# Swaps in a minibinder against Campylobacter UDP-2,3-diacylglucosamine diphosphatase

A leucine on a target helix, ringed by hydrophobic side chains from the binder, is the most distinctive residue of this site on Campylobacter UDP-2,3-diacylglucosamine diphosphatase. The starting design, an 83-residue minibinder, lays its sheet and a helix against that region and reaches a second patch mainly with its loops. All structures and binding outcomes here are computed, and none is measured.

Target sequence: MKNNLEFLMKNNLEFLMKNNLEFPMKINTDAIFLSDAHENTNKTHFLEFLEALDDGRISMPSQLFLLGDMFDVLVGVGEFASFFARQIKLINKLALKTEIIYFEGNHDFYLKDIFKNVKIVPIQAQPLNLEFAGKSVQIAHGDIFLPPLTQRALALFRKPFLLGILDFFDKLCARKLSKSILRSQMHKKLDFKIDNFKEKIEQRIANFSADIIIEGHWHQGVSFEVKNKFYINLPSFACKRSFFMLEYRDYKIQILKRSLNV

Starting binder: MSAEERRFRIGEFRLRLRSSPSPASPGSRWVEVYIEGPSGRRALAALVSDDDDITVYSPNFRPVSAAEAAAVADVLRYLLRRR

This is the structural model for those sequences.
Amino acid sequence: MKNNLEFLMKNNLEFLMKNNLEFPMKINTDAIFLSDAHENTNKTHFLEFLEALDDGRISMPSQLFLLGDMFDVLVGVGEFASFFARQIKLINKLALKTEIIYFEGNHDFYLKDIFKNVKIVPIQAQPLNLEFAGKSVQIAHGDIFLPPLTQRALALFRKPFLLGILDFFDKLCARKLSKSILRSQMHKKLDFKIDNFKEKIEQRIANFSADIIIEGHWHQGVSFEVKNKFYINLPSFACKRSFFMLEYRDYKIQILKRSLNV
Amino acid sequence: MSAEERRFRIGEFRLRLRSSPSPASPGSRWVEVYIEGPSGRRALAALVSDDDDITVYSPNFRPVSAAEAAAVADVLRYLLRRR
């Protein structure tokens, strides 16, 4: 018995084949990377960076990789987006001139409802596989492959049910709850050193398959070889105001640091 | 993480589904969908939750139309219920 369901699925497949074949993403030689800007109402270094791109103080790259936690809190639920309307408007404007790839972090997620012209990589799709100069690259914010209890805790805070409860009470109190959450983040120390960070990465590195691994989240600003892979951890943009490019030189991949000139 | 691969046919189309647990959400699976048909090949991805909620992505994270998302979700529900 040939069923109607199989016929409908053939029609769906025929429809899907009318679209162009999409190729895996490649990292361009002029791509810029930054992470963990932790933008807040009292700290707008990320806005300054975006303005420098918009007015030409920084040459416009073909690609801009934002590795997550660009805001202290930005969630596509409730009114968090209104606190950062200037940055959001400018990111959407810049997305018409450069390819922006925004990796969701543990402070900024459900972003696709906030940005319409930006390629949003949800945490569930990380690490993302890319290619640079013939080498495989994996990029993530850095809050994956953690101990199970920690990973479950992070996943719990992303539950739509819990965010809906927070939004409901936030509306009842004239947004005092969301403002309080933002305020609580303003004074967190972001420039810290993790002892034995390389050993910590050695324990996680088997979960990655690429030649090059790029993460944020840990704010360490270091790179090293581990088990035949090149690992890069970006510093917090909030602390160093630095952005980065990849370079292929002398048969090796290197990370180039640039600073915002102000 | 262990990926599971399954192959399917629907008429003249060949599909290859590569499914793995999501590192960030252990109760969810990241499903890569490779479709080969008479006119070419297509790649898509989906996040499949425990309650059959399906979110569709392009491989380069370009926004996917509502019509494309619905078509992929319907195909995936059809194939995953054929156990």

That leucine is target Leu13, and the second patch centers on target Pro122 through Ala125. Each round makes one or two swaps in the parent, the best binder so far.

## Round 1: Ala24 to Leu

Binder Ala24 sits in a loop against target Ile123. Once Leu is in its place, the binder is predicted to bind far more loosely. No reliable pose emerges, and the larger side chain may simply lack room.

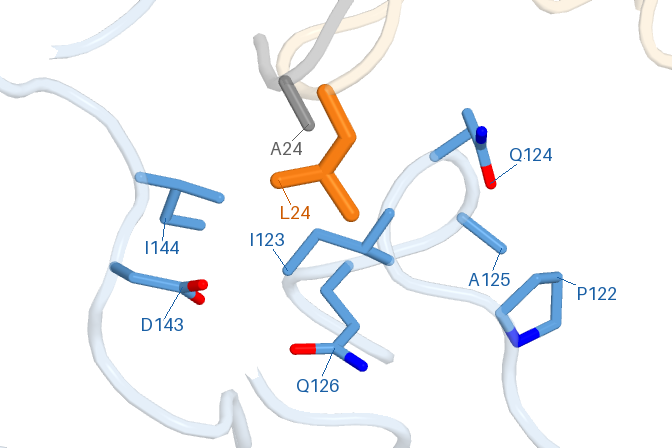
Ala24 to Leu, overlaid on the parent's pose, with the old side chain gray, the new one orange, and target residues including Ile123 and Ile144 blue. Here and below, any dashes link polar atoms that lie close in one sampled model; the description keeps to bonds found in a majority of the models.

## Round 2: Ala24 to Asp

The same alanine beside target Ile123 becomes an aspartate. Following this swap, the modelled complex shows severely impaired binding. The pose is again uncertain. Added size could explain both results, and partly burying a charge may cost more still.

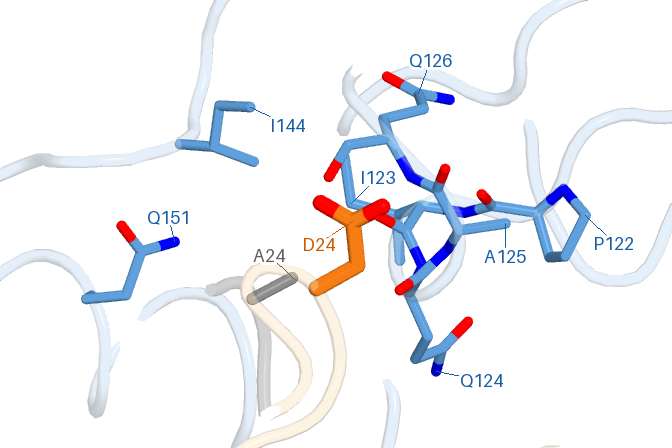
Ala24 to Asp, overlaid on the parent's pose near target Ile123, Gln124 and Gln151.

## Round 3: Arg42 to Thr

Binder Arg42, on strand 4, touches target Met17 and Asn19 and hydrogen-bonds to the Leu16 backbone. The predicted call for Thr is a gain, and this variant becomes the parent.

Thr42 keeps the Met17 contact and bonds to the target's Asn19 backbone instead. A short, branched residue probably suits the strand while still offering a hydroxyl to the target. Elsewhere, binder Ser22 stops packing against target Gln124, and binder Pro59 leaves target Glu22.

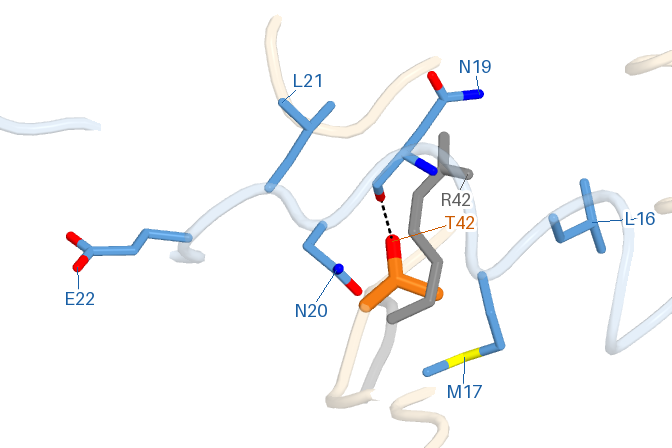
Arg42 to Thr beside target Leu16, Met17 and Asn19.

## Round 4: Glu68 to Ala

Glu68, on the binder's helix, rests on target Phe15 and hydrogen-bonds to Asn19. With Ala there, the binder is expected to hold the target far more loosely. It cannot be placed with confidence, plausibly because a methyl group offers neither the reach nor the hydrogen bond.

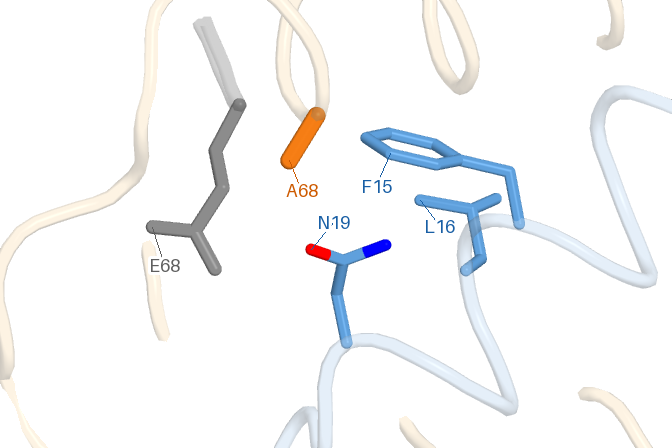
Glu68 to Ala beside target Phe15, Leu16 and Asn19.

## Round 5: Ala24 to Ser

Binder Ala24, against target Ile123, gains a hydroxyl. After the swap, computed binding is about unchanged, so the parent stays. Ser24 keeps the contact and adds a hydrogen bond to the Ile123 backbone. Small size appears to be what matters, and the new bond may only repay the cost of stripping water from the hydroxyl.

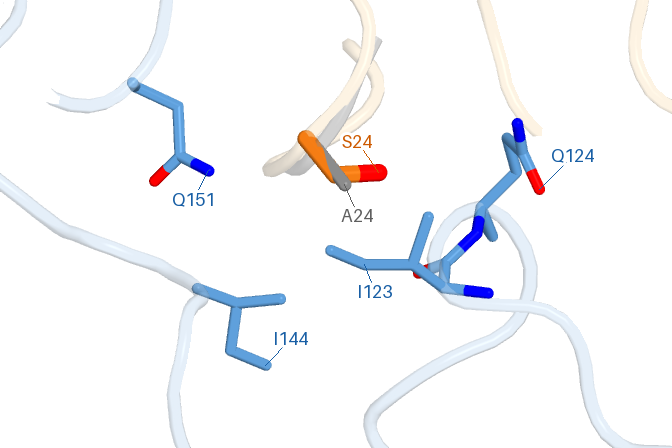
Ala24 to Ser beside target Ile123, Gln124 and Ile144.

## Round 6: Pro59 to Trp

In the parent, loop residue Pro59 lies against target Leu21 and Phe23. The prediction for Trp is a large loss. Trp59 meets target Leu128 instead, and binder Phe61 loses target Pro122 and Ala125. Trading a compact, rigid residue for a bulky ring likely disturbs the loop that positions Phe61.

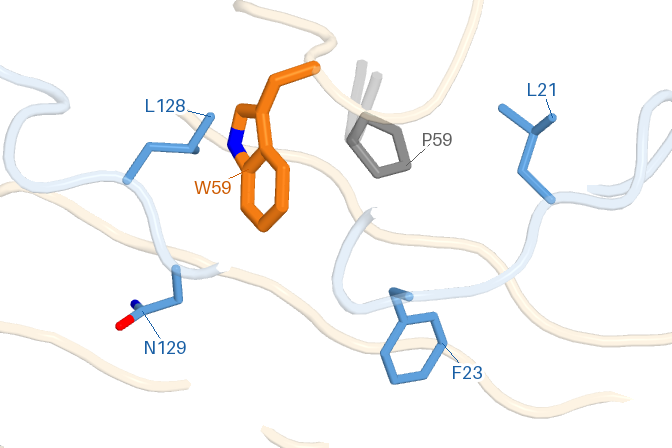
Pro59 to Trp with target Leu21, Phe23 and Leu128.

## Round 7: Glu32 to Val

Binder Glu32, on strand 3, leans on target Phe23. Once Val replaces it, predicted binding is much looser. There is no dependable pose to inspect. Valine generally suits strands, but this position may need glutamate's reach or charge.

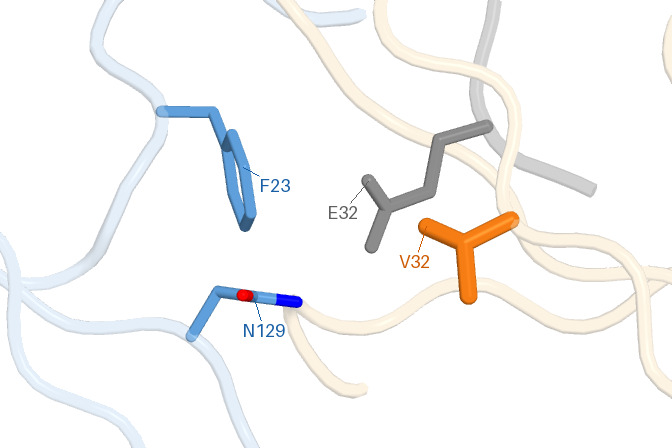
Glu32 to Val with target Phe23 and Asn129.

## Round 8: Phe13 to Ile and Glu32 to Met

Binder Phe13, on strand 2, covers target Leu13, Glu14 and Met17, while binder Glu32 touches target Phe23. Following both swaps, the complex shows greatly impaired binding in the prediction. The pose is unresolved, and neither swap can be blamed alone, though the result fits round 7 in suggesting that position 32 tolerates hydrophobic replacements poorly.

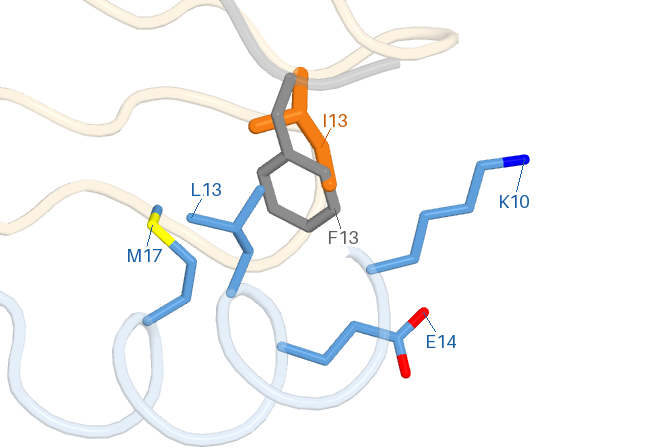
Phe13 to Ile, overlaid on the parent's pose near target Leu13, Glu14 and Met17.

## Round 9: Gly37 to Asp and Ala71 to Phe

Binder Gly37, on strand 3, grazes target Met17, and Ala71 on the binder's helix nestles among target Asn12, Phe15 and Leu16. The computed call for the pair is a large loss.

Asp37 finds no lasting partner, and Phe71 loses target Phe15. Farther off, binder Pro23 leaves target Ile144 and Phe145. The new ring may wedge the helices apart and shift the whole binder, but the aspartate could also contribute.

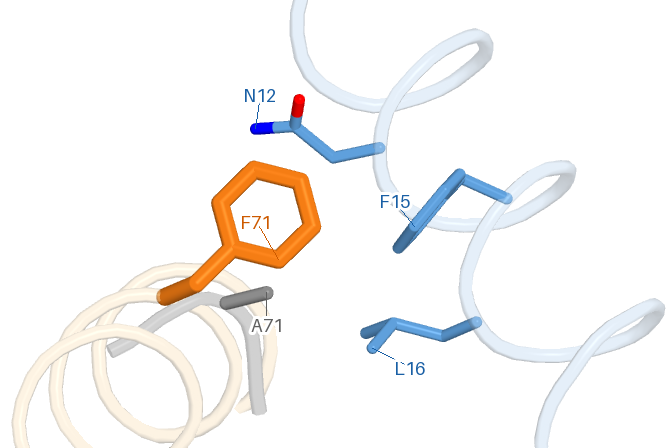
Ala71 to Phe near target Asn12, Phe15 and Leu16, with the parent overlaid on the new pose.

## Round 10: Asn60 to Ala

Binder Asn60, in a loop, only brushes target Leu21, Met25 and Lys119. With Ala in place, the binder is predicted to bind much more weakly. Ala60 rests on target Leu21, and binder Arg62 gains a hydrogen bond to target Asn19. These contacts do not explain the loss. Asparagine may help the loop hold its shape.

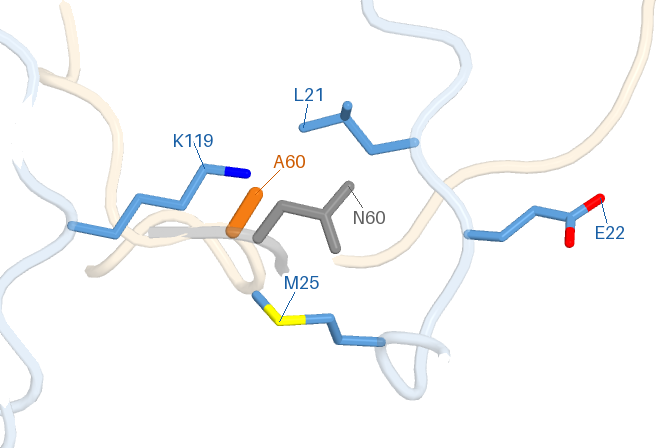
Asn60 to Ala with target Leu21, Met25 and Lys119.

## Round 11: Leu44 to Ala

Binder Leu44, on strand 4, presses against target Leu16. Following the swap to Ala, the modelled complex shows improved binding, and the variant becomes the parent.

Ala44 has no consistent target contact. Binder Ser22 regains its packing with target Gln124, while other contacts lapse, including binder Ile35 with target Met17. The contacts give no clear reason for the gain, although removing bulk may let the surfaces settle together more easily.

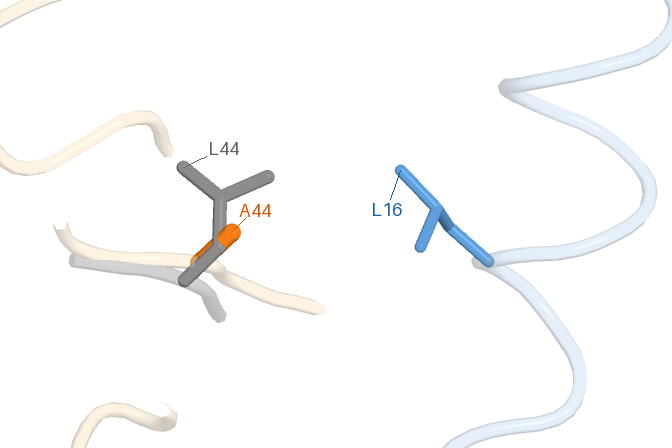
Leu44 to Ala beside target Leu16.

## Round 12: Tyr34 to Phe and Glu68 to Asn

Binder Tyr34, on strand 3, has no regular target partner in this parent, and binder Glu68 hydrogen-bonds to target Asn19. The predicted result for these swaps is a large loss.

Phe34 touches target Pro24, Asn68 bonds to the backbone of target Asn19, and binder Thr42 loses its own bond to that backbone. Together with round 4, this suggests that position 68 needs glutamate's length or charge, though the effect of Phe34 cannot be separated.

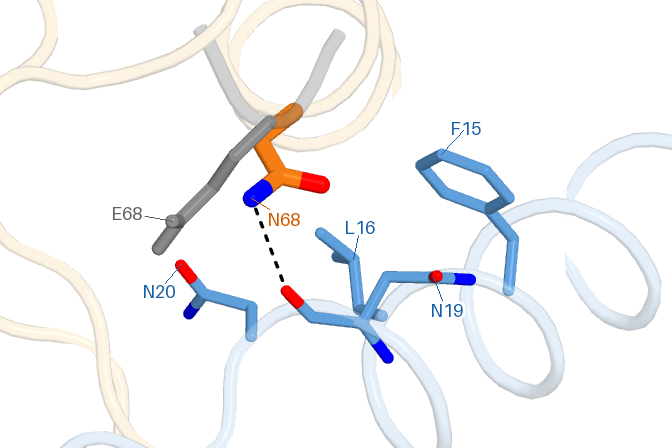
Glu68 to Asn with target Phe15, Asn19 and Asn20.

## Round 13: Pro23 to Met

Pro23, in a binder loop, sits on target Ile144 and Phe145. Once it becomes Met, the binder is expected to bind more loosely. Met23 merely skims target Ala155, and binder Ser22 loses both its hydrogen bond and its packing with target Gln124. The proline ring probably supplies a hydrophobic contact and braces the loop at once.

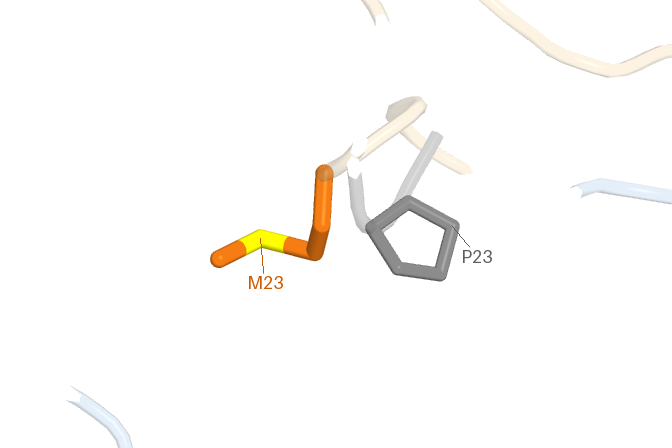
Pro23 to Met, with the parent overlaid on the new pose.

## Round 14: Phe13 to Ile and Asn60 to Asp

Binder Phe13 covers target Leu13, Glu14 and Met17, while binder Asn60 lightly touches target Glu22, Met25 and Lys119. After both swaps, the complex shows better predicted binding, and the pair is carried forward in the new parent.

Ile13 retains target Leu13 and Met17, and Asp60 forms a salt bridge with target Lys119. Aspartate keeps roughly the shape of asparagine, which alanine does not, and adds a complementary charge. That is a plausible source of the gain, but neither swap is tested alone.

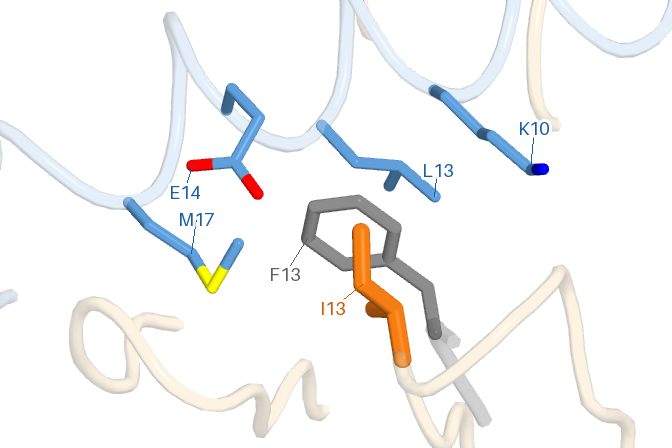
Phe13 to Ile beside target Lys10, Leu13, Glu14 and Met17.

## Round 15: Val72 to Arg

Val72, on the binder's helix, contacts target Leu16. The modelled call for Arg is a large loss. Arg72 still reaches Leu16, but binder Ile13 loses target Met17 and binder Glu32 loses target Phe23. A long, charged side chain likely fits poorly in this hydrophobic seam.

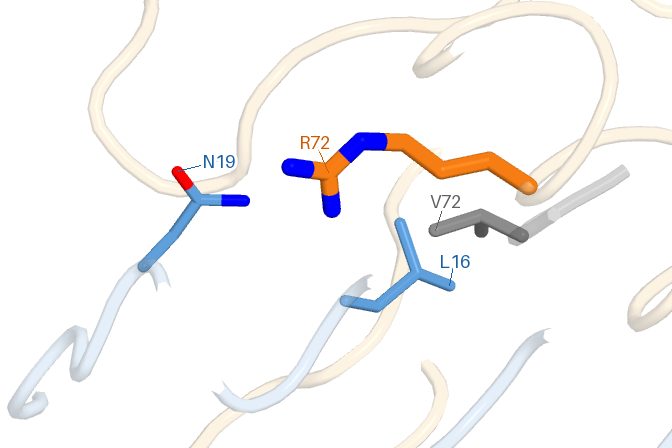
Val72 to Arg beside target Leu16 and Asn19.

## Round 16: Thr42 to Arg

Binder Thr42 now touches target Leu16, Met17 and Asn20 and hydrogen-bonds to the Leu21 backbone. With Arg restored, the binder is predicted to bind more loosely.

Arg42 makes a backbone-to-backbone bond with target Leu21 and lies against Phe23, giving up threonine's packing partners. Binder Leu15 also loses target Leu13. As in round 3, the compact residue seems to seat the strand better.

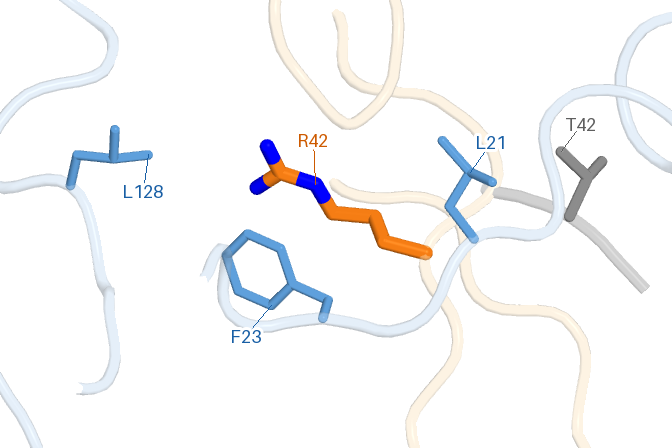
Thr42 to Arg near target Leu21, Phe23 and Leu128, with the parent overlaid on the new pose.

## Round 17: Tyr34 to Phe and Ser39 to Gln

In this parent, Tyr34 rests on target Phe23, and loop residue Ser39 hydrogen-bonds to target Glu14. Following the two swaps, the computed complex shows impaired binding.

Neither new residue keeps a stable target contact, and binder Thr42 and Ala43 lose their hydrogen bonds to the target's Leu21 backbone. Either of the removed hydroxyls may help align this edge of the sheet, and the paired swap cannot distinguish them.

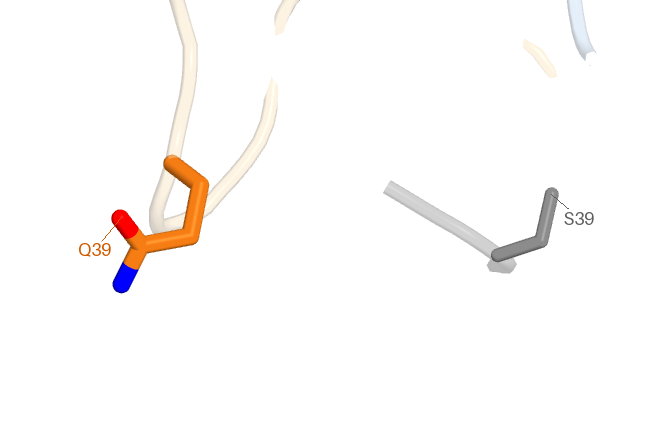
Ser39 to Gln, with the parent overlaid on the new pose.

## The design with Phe13 to Ile, Arg42 to Thr, Leu44 to Ala and Asn60 to Asp

The best design overall is the parent made in round 14. It is predicted to bind far better than the start, and its interface is modelled with confidence.

Final binder: MSAEERRFRIGEIRLRLRSSPSPASPGSRWVEVYIEGPSGRTAAAALVSDDDDITVYSPDFRPVSAAEAAAVADVLRYLLRRR

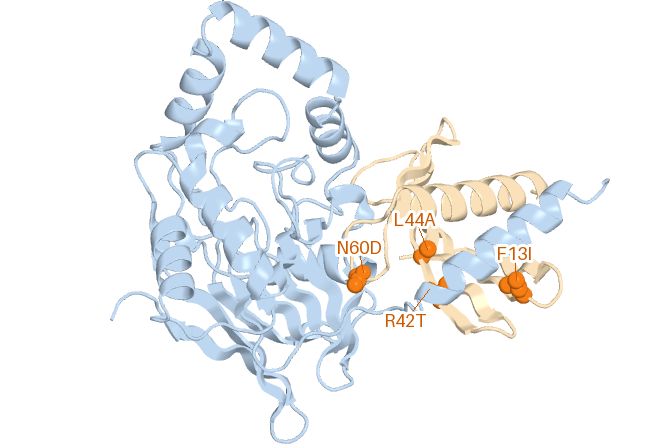
The final complex, with the target pale blue, the binder pale orange and the side chains that differ from the start as orange spheres.

## What this target wants from a binder

The predictions favor a close hydrophobic fit along the target helix. Binder Ile10, Ile13, Leu15, Ile35 and Val75 surround target Leu13, while binder Ala71 and Val72 meet target Leu16. Nearby, they prefer Thr to Arg at binder position 42 and Ala to Leu at 44. Polar contacts line this region, with binder Thr42 and Ala43 bonding to the target's Leu21 backbone and binder Glu68 to target Asn19.

At the second patch, the predictions favor preserving the binder's loops. That means Pro23 on target Ile144 and Phe145, a small Ala or Ser at 24 beside target Ile123, and Pro59 near the Phe61 ring that covers target Pro122 and Ala125. Binder Asp60 opposite target Lys119 is favored in combination with Ile13.

Single swaps argue against Leu or Asp at binder position 24, Met at 23, Val at 32, Trp at 59, Ala at 60 or 68, and Arg at 72. The case against Met at 32, Phe at 34 or 71, Asp at 37, Gln at 39 and Asn at 68 is less certain, because each appears only alongside another swap.